# Design review: a nanobody against a thiol:disulfide interchange protein

Target, thiol:disulfide interchange protein from Gammaproteobacteria: MSPLNTGAYRLAAGLLLILALALPAHAQQQTMDGDAIWQTLEDSNWVQDGADDADRIIYTFTDPNCPYCDQFREQAAPWIEAGRVQLRHIMVGIIKRSSTPKAATILGSEDPEAKLAENRKAYESGGIEPDEALVKEAEGQVRENNFLMRDLGARATPTTIYWDGNGELAAKQGAPRPREMPAIMGSQKPE

Starting nanobody, numbered sequentially along the chain: QVQLVESGGGLVQPGGSLRLSCVDSRSSISLYINNWYRQAPGKERELVAALFFTGRAKYADSVKGRFTISRDNAKNTVYLQMRDLKPEDTAVYYCNLLTIERLSDGPWGQGTQVTVSS

In silico complex, binder last:
């Protein structure tokens, strides 16, 4: 009899401690399927939009030429500006031939958040102009993101991935309806 | 309705190898994210490996380098190749399929028992 001296005892205790330390706020947000996917999203090539210290992180696949991506960002603005949500844009290039060059220009710029905002502000006039040097530097990152989008079976932009109220990882393909926004953003719309 | 059948488990000595198989007779595994889980007695079920659409895989730290997940679309089968097995790998192993519309686990089949004994 040596149940206290077995590696299983130490491994079990260590497993519980590691799991607790690796999961940020709540054990229930940590379905193991969700954790694997979430880590993959975190490791992807994304652009931060919102405060560094926002309590809620959400990933969205964003194409620079996507009108519904622009619509979604406008709907999310109150939460982002209030500092409640950090939206992480996984830049993809799937809608037009110019999408990959624009996405690469955004990802490769000195301030990707500002470049993405510039593209949104210029959306009605065709968005930003691609920068050839930045395209060469970062187009590989966009192609990796395109593969990730296909990895997850996401077929449209925006596709937004978030933890729901039950602690399960969920996705919304396409622009959410306004009534769906509080669940995705994790709180009622700020005033 | 998804119907998953796990097989390939058994009794093996430490350091041995097994290959687990997962077959779904009702749907194409290429339309899903393919996962392997395990549950040891008295413990919660844990993800062991995930295989994404493009063939990218992710592994639990405890099995990285020893386990390999793969699929054969022609045979509609997902595999978990386990090498250098340890007593700590003793568990019932389950496969599961996820879609982008539902990124949560379940329902579960009966699984296949792997026992690593000295």
């Amino acid at each position: 009899m040596s149940p206290l001296n077995t590696g299983a005892y130490r491994l079990a205790a260590g497993l519980l401690l590691i799991l607790a330390l690796a999961l940020p706020a709540h054990a229930q947000q940590q379905t193991m399927d969700g954790d694997a996917i979430w880590q993959t999203l975190e490791d992807s090539n994304w652009v931060q939009d919102g405060a560094d210290d926002a309590d809620r992180i959400i990933y969205t696949f964003t194409d620079p030429n996507c009108p519904y991506c622009d619509q979604f960002r406008e709907q999310a603005a109150p939460w982002i500006e209030a500092g409640r949500v950090q939206l992480r844009h996984i830049m993809v290039g799937i809608i037009k031939r110019s999408s990959t060059p624009k996405a690469a220009t955004i990802l490769g710029s000195e301030d990707p958040e500002a470049k993405l905002a510039e593209n949104r502000k210029a959306y009605e006039s065709g968005g930003i102009e691609p920068d050839e040097a930045l395209v060469k530097e970062a187009e590989g990152q966009v192609r990796e993101n395109n593969f990730l989008m296909r990895d997850l079976g996401a077929r449209a932009t925006p596709t937004t991935i978030y933890w729901d109220g039950n602690g399960e990882l969920a996705a919304k393909q396409g622009a959410p309806r306004p009534r769906e926004m509080p669940a995705i953003m994790g709180s009622q719309k700020p005033e | 309705q998804v119907q998953l059948v796990e097989s390939g488990g058994g009794l093996v000595q430490p350091g041995g190898s097994l290959r687990l198989s997962c077959v779904d007779s009702r749907s194409s595994i290429s339309l899903y994210i393919n996962n392997w889980y395990r549950q040891a007695p008295g413990k919660e079920r844990e993800l062991v490996a995930a295989l994404f659409f493009t063939g990218r895989a992710k592994y639990a730290d405890s099995v990285k380098g020893r386990f390999t997940i793969s699929r054969d679309n022609a045979k509609n089968t997902v595999y978990l190749q386990m090498r250098d097995l340890k007593p700590e790998d003793t568990a019932v192993y389950y496969c599961n399929l996820l879609t982008i519309e539902r990124l949560s686990d379940g329902p579960w089949g009966q699984g296949t028992q792997v026992t690593v004994s000295s």

Every structure and every binding effect described here is computed from structure-based predictions; none has been measured.

## 1. D105H

D105 sits in CDR3, close to D33 of the target. Its backbone hydrogen-bonds to D33, but its side chain carries the same negative charge. With histidine here, the design is predicted to bind more tightly than the starting design, so D105H is carried forward. H105 makes only slight contact with D33, while the binder's Y37 and L98 lose their contacts with it. The likely benefit is the removal of a negative charge facing another.

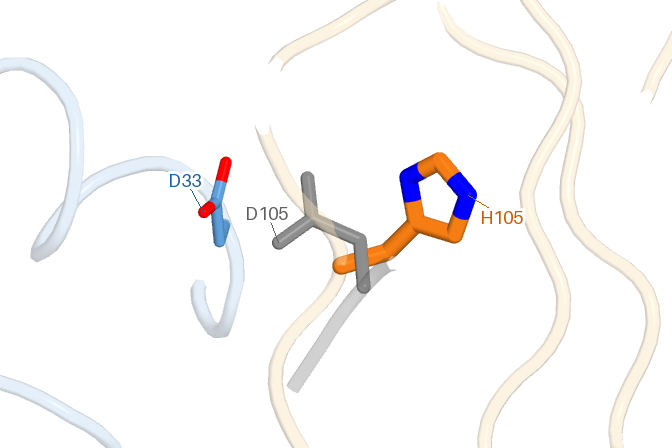
Close-up of D105H beside target residue D33, with the old side chain in gray, the new one in orange and the target in blue. In every panel, a dashed line is a polar contact in that particular model; the text goes by what most predictions agree on, which may be fewer bonds.

## 2. T54N + R56L

Both replacements fall in CDR2. T54 touches the target's R150 and D151 and hydrogen-bonds to D151; R56 lies against F147 and forms a salt bridge with D151. The pair is predicted to bind much more weakly than the current lead, which is kept. The model gives no reliable placement for either new side chain. Leucine cannot replace arginine's charge pairing with D151, a plausible part of the loss, but the two changes are not separated.

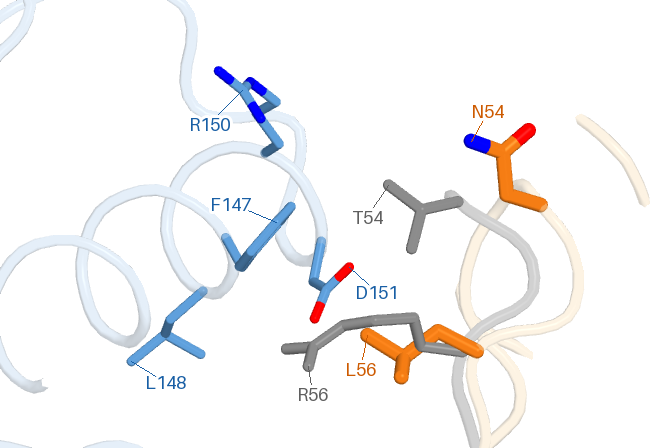
Close-up of T54N and R56L laid onto the earlier design's pose, with target residues F147, L148, R150 and D151.

## 3. S104E

S104, in CDR3, touches the target's E168 and hydrogen-bonds to it. Glutamate is longer and negatively charged, and it would sit beside an acidic residue. This replacement is predicted to bind much more weakly than the current lead and is dropped. The variant's pose is too uncertain to show which contacts survive, so the cause stays open.

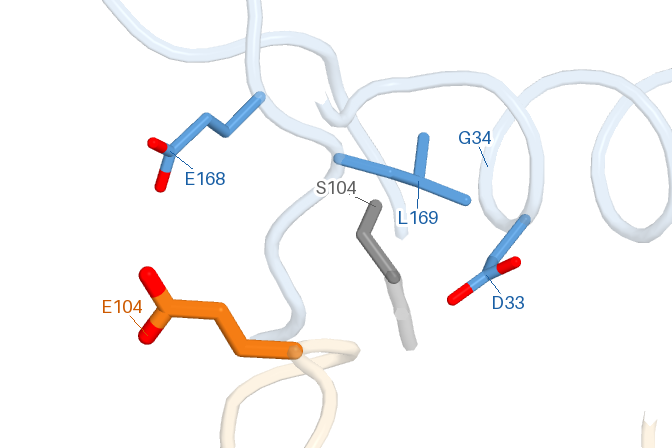
Close-up of S104E, with target residues D33, G34, E168 and L169.

## 4. I33V

I33, in CDR1, rests against the target's L152, one nonpolar side chain against another. Valine keeps that character but is slightly smaller. The variant is predicted to bind more weakly than the current lead, so I33 stays. Its new contacts cannot be read with confidence. A likely reason is that the shorter side chain covers less of the nonpolar surface.

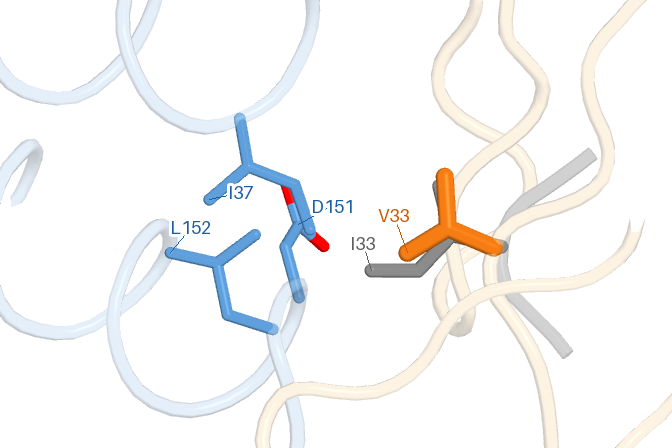
Close-up of I33V, with target residues I37, D151 and L152.

## 5. F52W + S104Y

F52, in CDR2, contacts T40, D151 and L152 on the target. S104, in CDR3, touches E168 and hydrogen-bonds to it. Both positions receive a larger aromatic side chain. Together they are predicted to bind much more weakly than the current lead, and neither is kept. No trustworthy arrangement emerges for the new residues. Excess bulk may be to blame, though this step cannot say at which position.

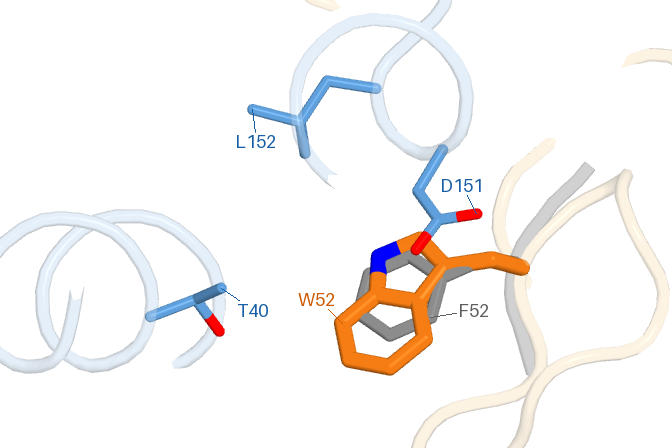
Close-up of F52W laid onto the earlier design's pose, with target residues T40, D151 and L152.

## 6. F52H + G106S

Here F52, with its contacts to T40, D151 and L152, becomes histidine, while G106 in CDR3, which has no steady contact with the target, becomes serine. The prediction is much weaker binding than the current lead, which remains in place. Again the modelled pose is unreliable. Histidine is more polar than phenylalanine and probably suits the nonpolar L152 less well, but the G106S share of the loss is unknown.

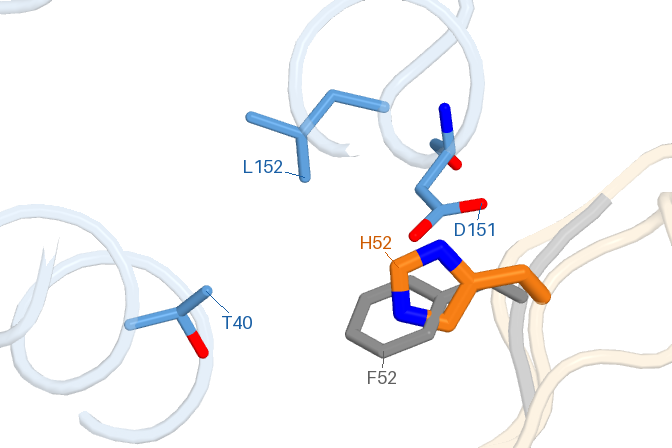
Close-up of F52H laid onto the earlier design's pose, with target residues T40, D151 and L152.

## 7. G106L

G106 is now replaced alone. It has no steady target contact, and leucine puts a sizeable nonpolar side chain where glycine has none. The variant is predicted to bind more weakly than the current lead and is set aside. How L106 would meet the target is unclear from the model. The added bulk may disturb CDR3, but no contact shows this directly.

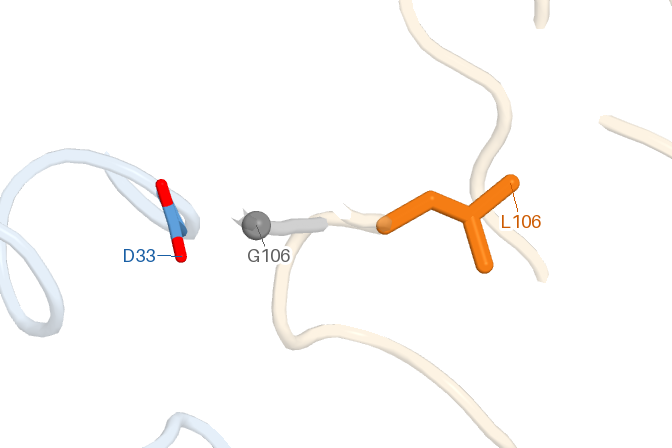
Close-up of G106L laid onto the earlier design's pose, with target residue D33.

## 8. T54E + K58R

T54 touches R150 and D151 and hydrogen-bonds to D151. K58, also in CDR2, forms a salt bridge with the target's D43. The double replacement is predicted to bind more tightly than the current lead, and both changes are carried forward. E54 now touches F147, R150 and D151, with its backbone hydrogen-bonding to D151. R58 keeps the D43 salt bridge and adds contacts with A36 and Q39. Opposite charges at E54 and R150 may help, but the gain belongs to the pair.

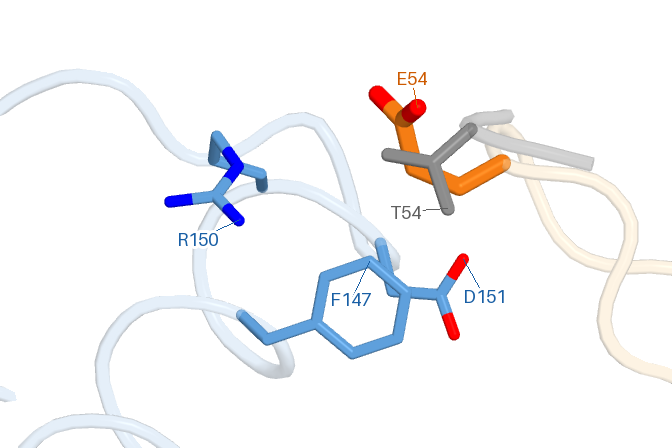
Close-up of T54E, with target residues F147, R150 and D151.

## 9. R56S

R56 lies against F147 and holds a salt bridge with D151. Serine is much shorter and uncharged. Even so, this single replacement is predicted to bind more tightly than the current lead, and S56 is carried forward. S56 hydrogen-bonds to D151, while the binder's I100 loses its contact with I161. A small polar side chain evidently keeps a link to D151, but the contacts alone do not explain why it outdoes the salt bridge.

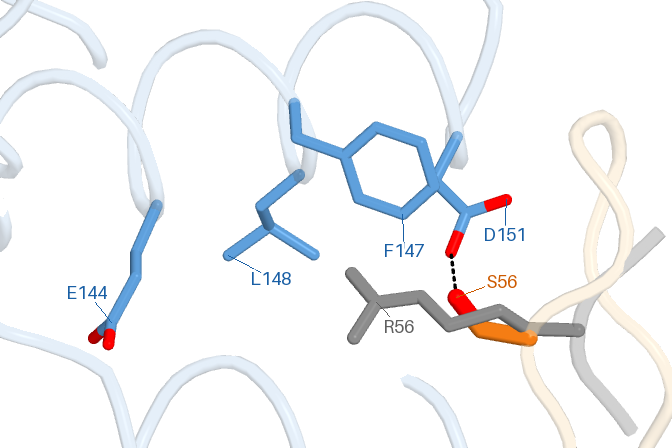
Close-up of R56S, with target residues E144, F147, L148 and D151.

## 10. L98D

L98, in CDR3, makes only a marginal contact with the target's I37. Aspartate swaps its nonpolar side chain for a charged one. The result is predicted to bind more weakly than the current lead, so L98 remains. D98 has no steady contact with the target. I100 regains I161, but S104 loses E168. A negative charge near nonpolar I37 is a likely drawback.

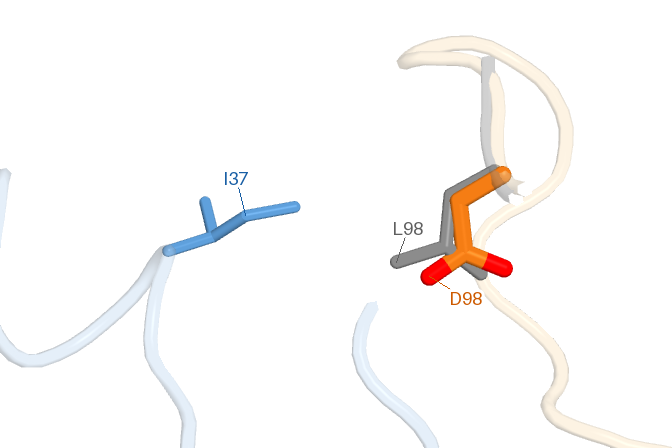
Close-up of L98D, with target residue I37.

## 11. A50S + F53H

A50 only grazes the target's A36. F53, its neighbor in CDR2, touches D151 and hydrogen-bonds to it through its own backbone. Replacing both is predicted to give much weaker binding than the current lead, and neither change is kept. H53 retains those D151 interactions and adds contact with L152. Elsewhere, S104 loses E168 and H105 loses a hydrogen bond to D35, while Y37 and H105 gain contacts with D33. These mixed shifts do not account for so large a loss.

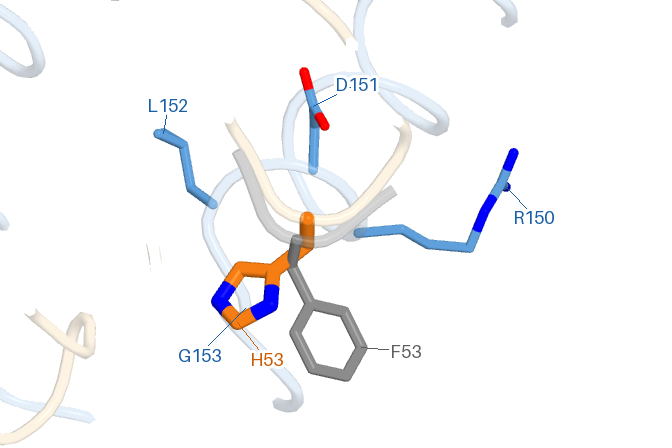
Close-up of F53H, with target residues R150, D151, L152 and G153.

## 12. R58N

This step tests R58 alone. The arginine contacts A36 and Q39, hydrogen-bonds to Q39 and forms a salt bridge with D43. With asparagine, the design is predicted to bind much more weakly than the current lead, so R58 stays. N58 has only faint contact with A36 and T40, and F52 also loses A36, though I100 gains L152. Losing the positive charge opposite D43 is the likely main cost.

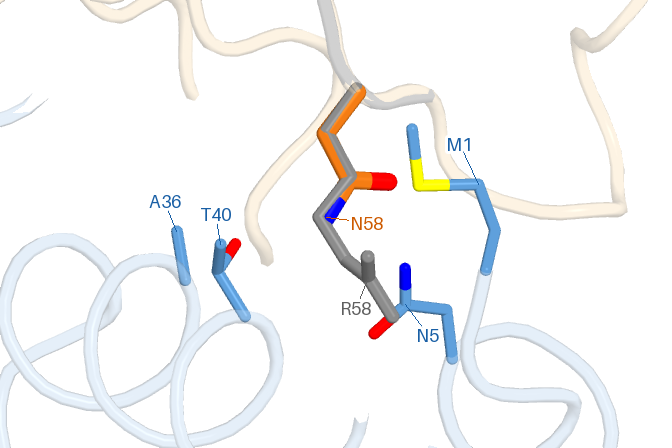
Close-up of R58N with the old binder laid onto the new pose, showing target residues M1, N5, A36 and T40.

## 13. F53L

F53 touches D151 and hydrogen-bonds to it through its backbone. Leucine keeps the position nonpolar but is smaller and not aromatic. The variant is predicted to bind more tightly than the current lead, and F53L is carried forward. L53 keeps every listed interaction with D151, while H105 loses its hydrogen bond to D35. The contacts offer no clear reason; a better fit for the smaller side chain is possible.

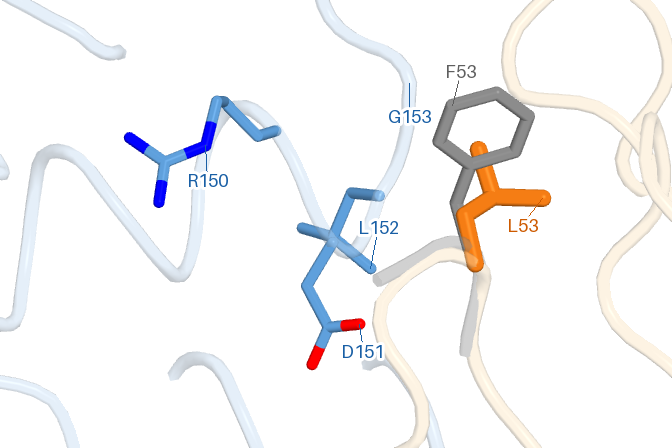
Close-up of F53L, with target residues R150, D151, L152 and G153.

## 14. I100T

I100, in CDR3, lies against G153 and A171 of the target. Threonine is smaller and more polar. This replacement is predicted to bind more weakly than the current lead, which keeps I100. T100 touches L152 instead, and L103 trades A170 for I161 and A171. The simplest inference is that a smaller, partly polar side chain serves this mostly nonpolar surface less well.

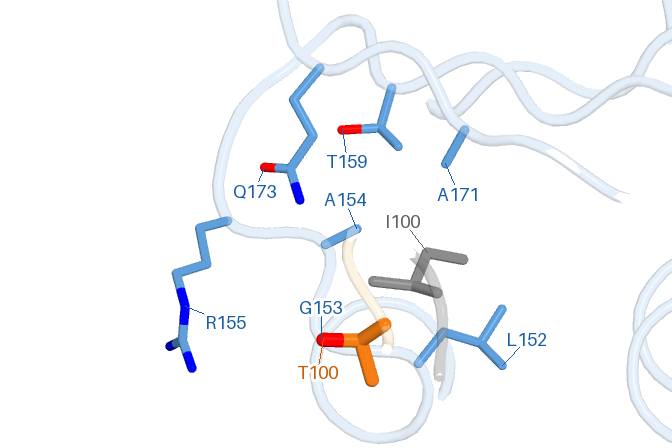
Close-up of I100T, with target residues L152, G153, A154, R155, T159, A171 and Q173.

## 15. S56A + L103D

S56 hydrogen-bonds to D151, and L103, in CDR3, covers L169 and A170. Both are replaced at once. The pair is predicted to bind much more weakly than the current lead, and both original residues are kept. A56 only brushes D151, and D103 has little contact with L169. I100 gains L152 and A154 but loses G153. Putting a charge against a nonpolar patch probably hurts, as may the lost hydrogen bond; their shares are unresolved.

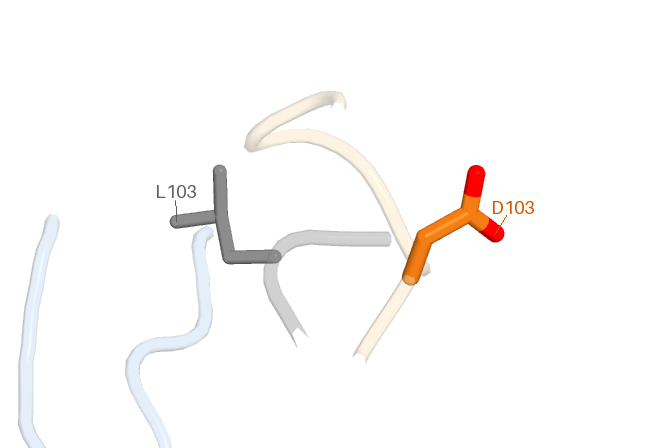
Close-up of L103D with the old binder laid onto the new pose; no target residue is close enough to be drawn.

## 16. N34S + S104E

N34, in CDR1, has no steady target contact, while S104 touches E168. The glutamate returns here on a different background from step 3, now alongside N34S. This time the design is predicted to bind more tightly than the current lead, and both changes are carried forward. S34 still lacks steady contact, E104 still touches E168, and H105 regains a hydrogen bond to D35. The contacts do not explain why glutamate is tolerated beside acidic E168, or which replacement helps.

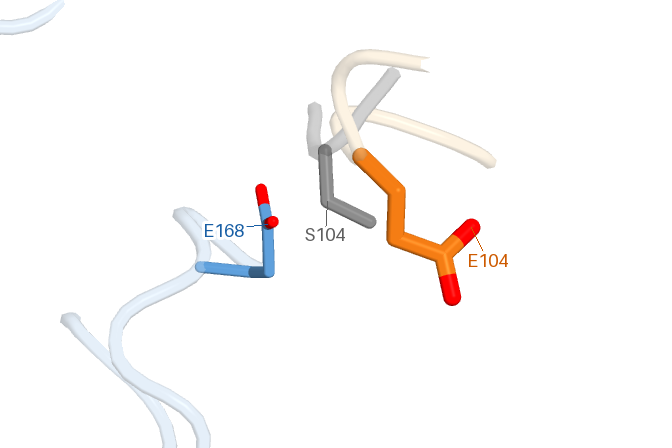
Close-up of S104E with the old binder laid onto the new pose, showing target residue E168.

## 17. L53F + E104P

L53 touches D151 and hydrogen-bonds to it through its backbone; E104 contacts E168. This step restores phenylalanine at 53 and puts proline at 104. The combination is predicted to bind much more weakly than the current lead, and both changes are dropped. F53 keeps its D151 interactions and reaches L152 and G153, but P104 has no steady contact. The binder also shifts: N35 and Y37 gain D33, while I33 loses L152, F52 loses A36 and I100 loses G153. That lost nonpolar contact may matter, whichever replacement causes it.

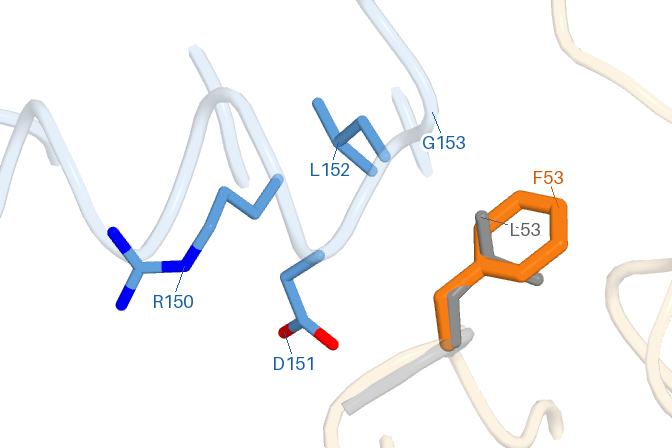
Close-up of L53F, with target residues R150, D151, L152 and G153.

## 18. L53W

L53 is replaced alone, with the same D151 interactions at stake. Tryptophan is far larger and aromatic. The variant is predicted to bind much more weakly than the current lead, so L53 stays. The model cannot place W53 dependably. Its size is the likeliest problem, since leucine is also predicted to do better here than phenylalanine.

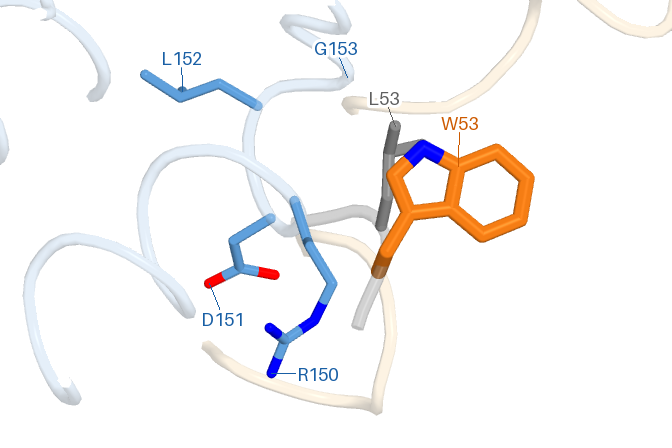
Close-up of L53W laid onto the earlier design's pose, with target residues R150, D151, L152 and G153.

## The resulting design

The best design is the lead from step 16. It is predicted to bind much more tightly than the starting nanobody.

Final design, carrying N34S, F53L, T54E, R56S, K58R, S104E and D105H: QVQLVESGGGLVQPGGSLRLSCVDSRSSISLYISNWYRQAPGKERELVAALFLEGSARYADSVKGRFTISRDNAKNTVYLQMRDLKPEDTAVYYCNLLTIERLEHGPWGQGTQVTVSS

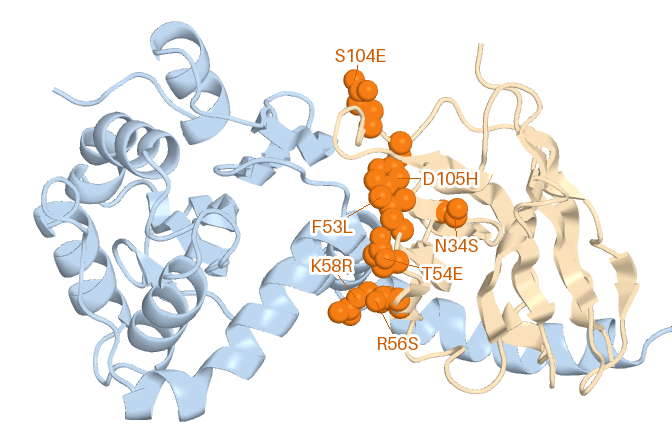
The whole final complex, with the target in pale blue, the binder in pale orange and the side chains that differ from the start as orange spheres.

## What this target wants from a binder

The predictions favor nonpolar side chains against the surface formed by A36, I37, L152, G153 and L169 to A171. I33, F52, I100 and L103 cover it, with L98 at its edge. Trimming I33 or I100 is predicted to cost binding, as is charging L98. The losses at F52 and L103 point the same way, but each came with a second change. At 53, leucine is favored over phenylalanine, and tryptophan is best avoided.

Around this surface lie acidic residues that call for specific partners. R58 is the clearest case: a positive charge opposite D43 is favored, and asparagine is a poor substitute. Next to D151, a small polar S56 is favored over arginine. E54 may benefit from nearby R150, though its gain is shared with K58R. Near D33 and D35, histidine at 105 is favored over aspartate.

Two positions call for caution. Glycine at 106 is best left alone, even though it makes no steady contact. Glutamate at 104 depends on its surroundings: it is predicted to be harmful in one lead, yet part of an improvement in a later one alongside N34S. It is therefore worth retesting rather than treating as a rule.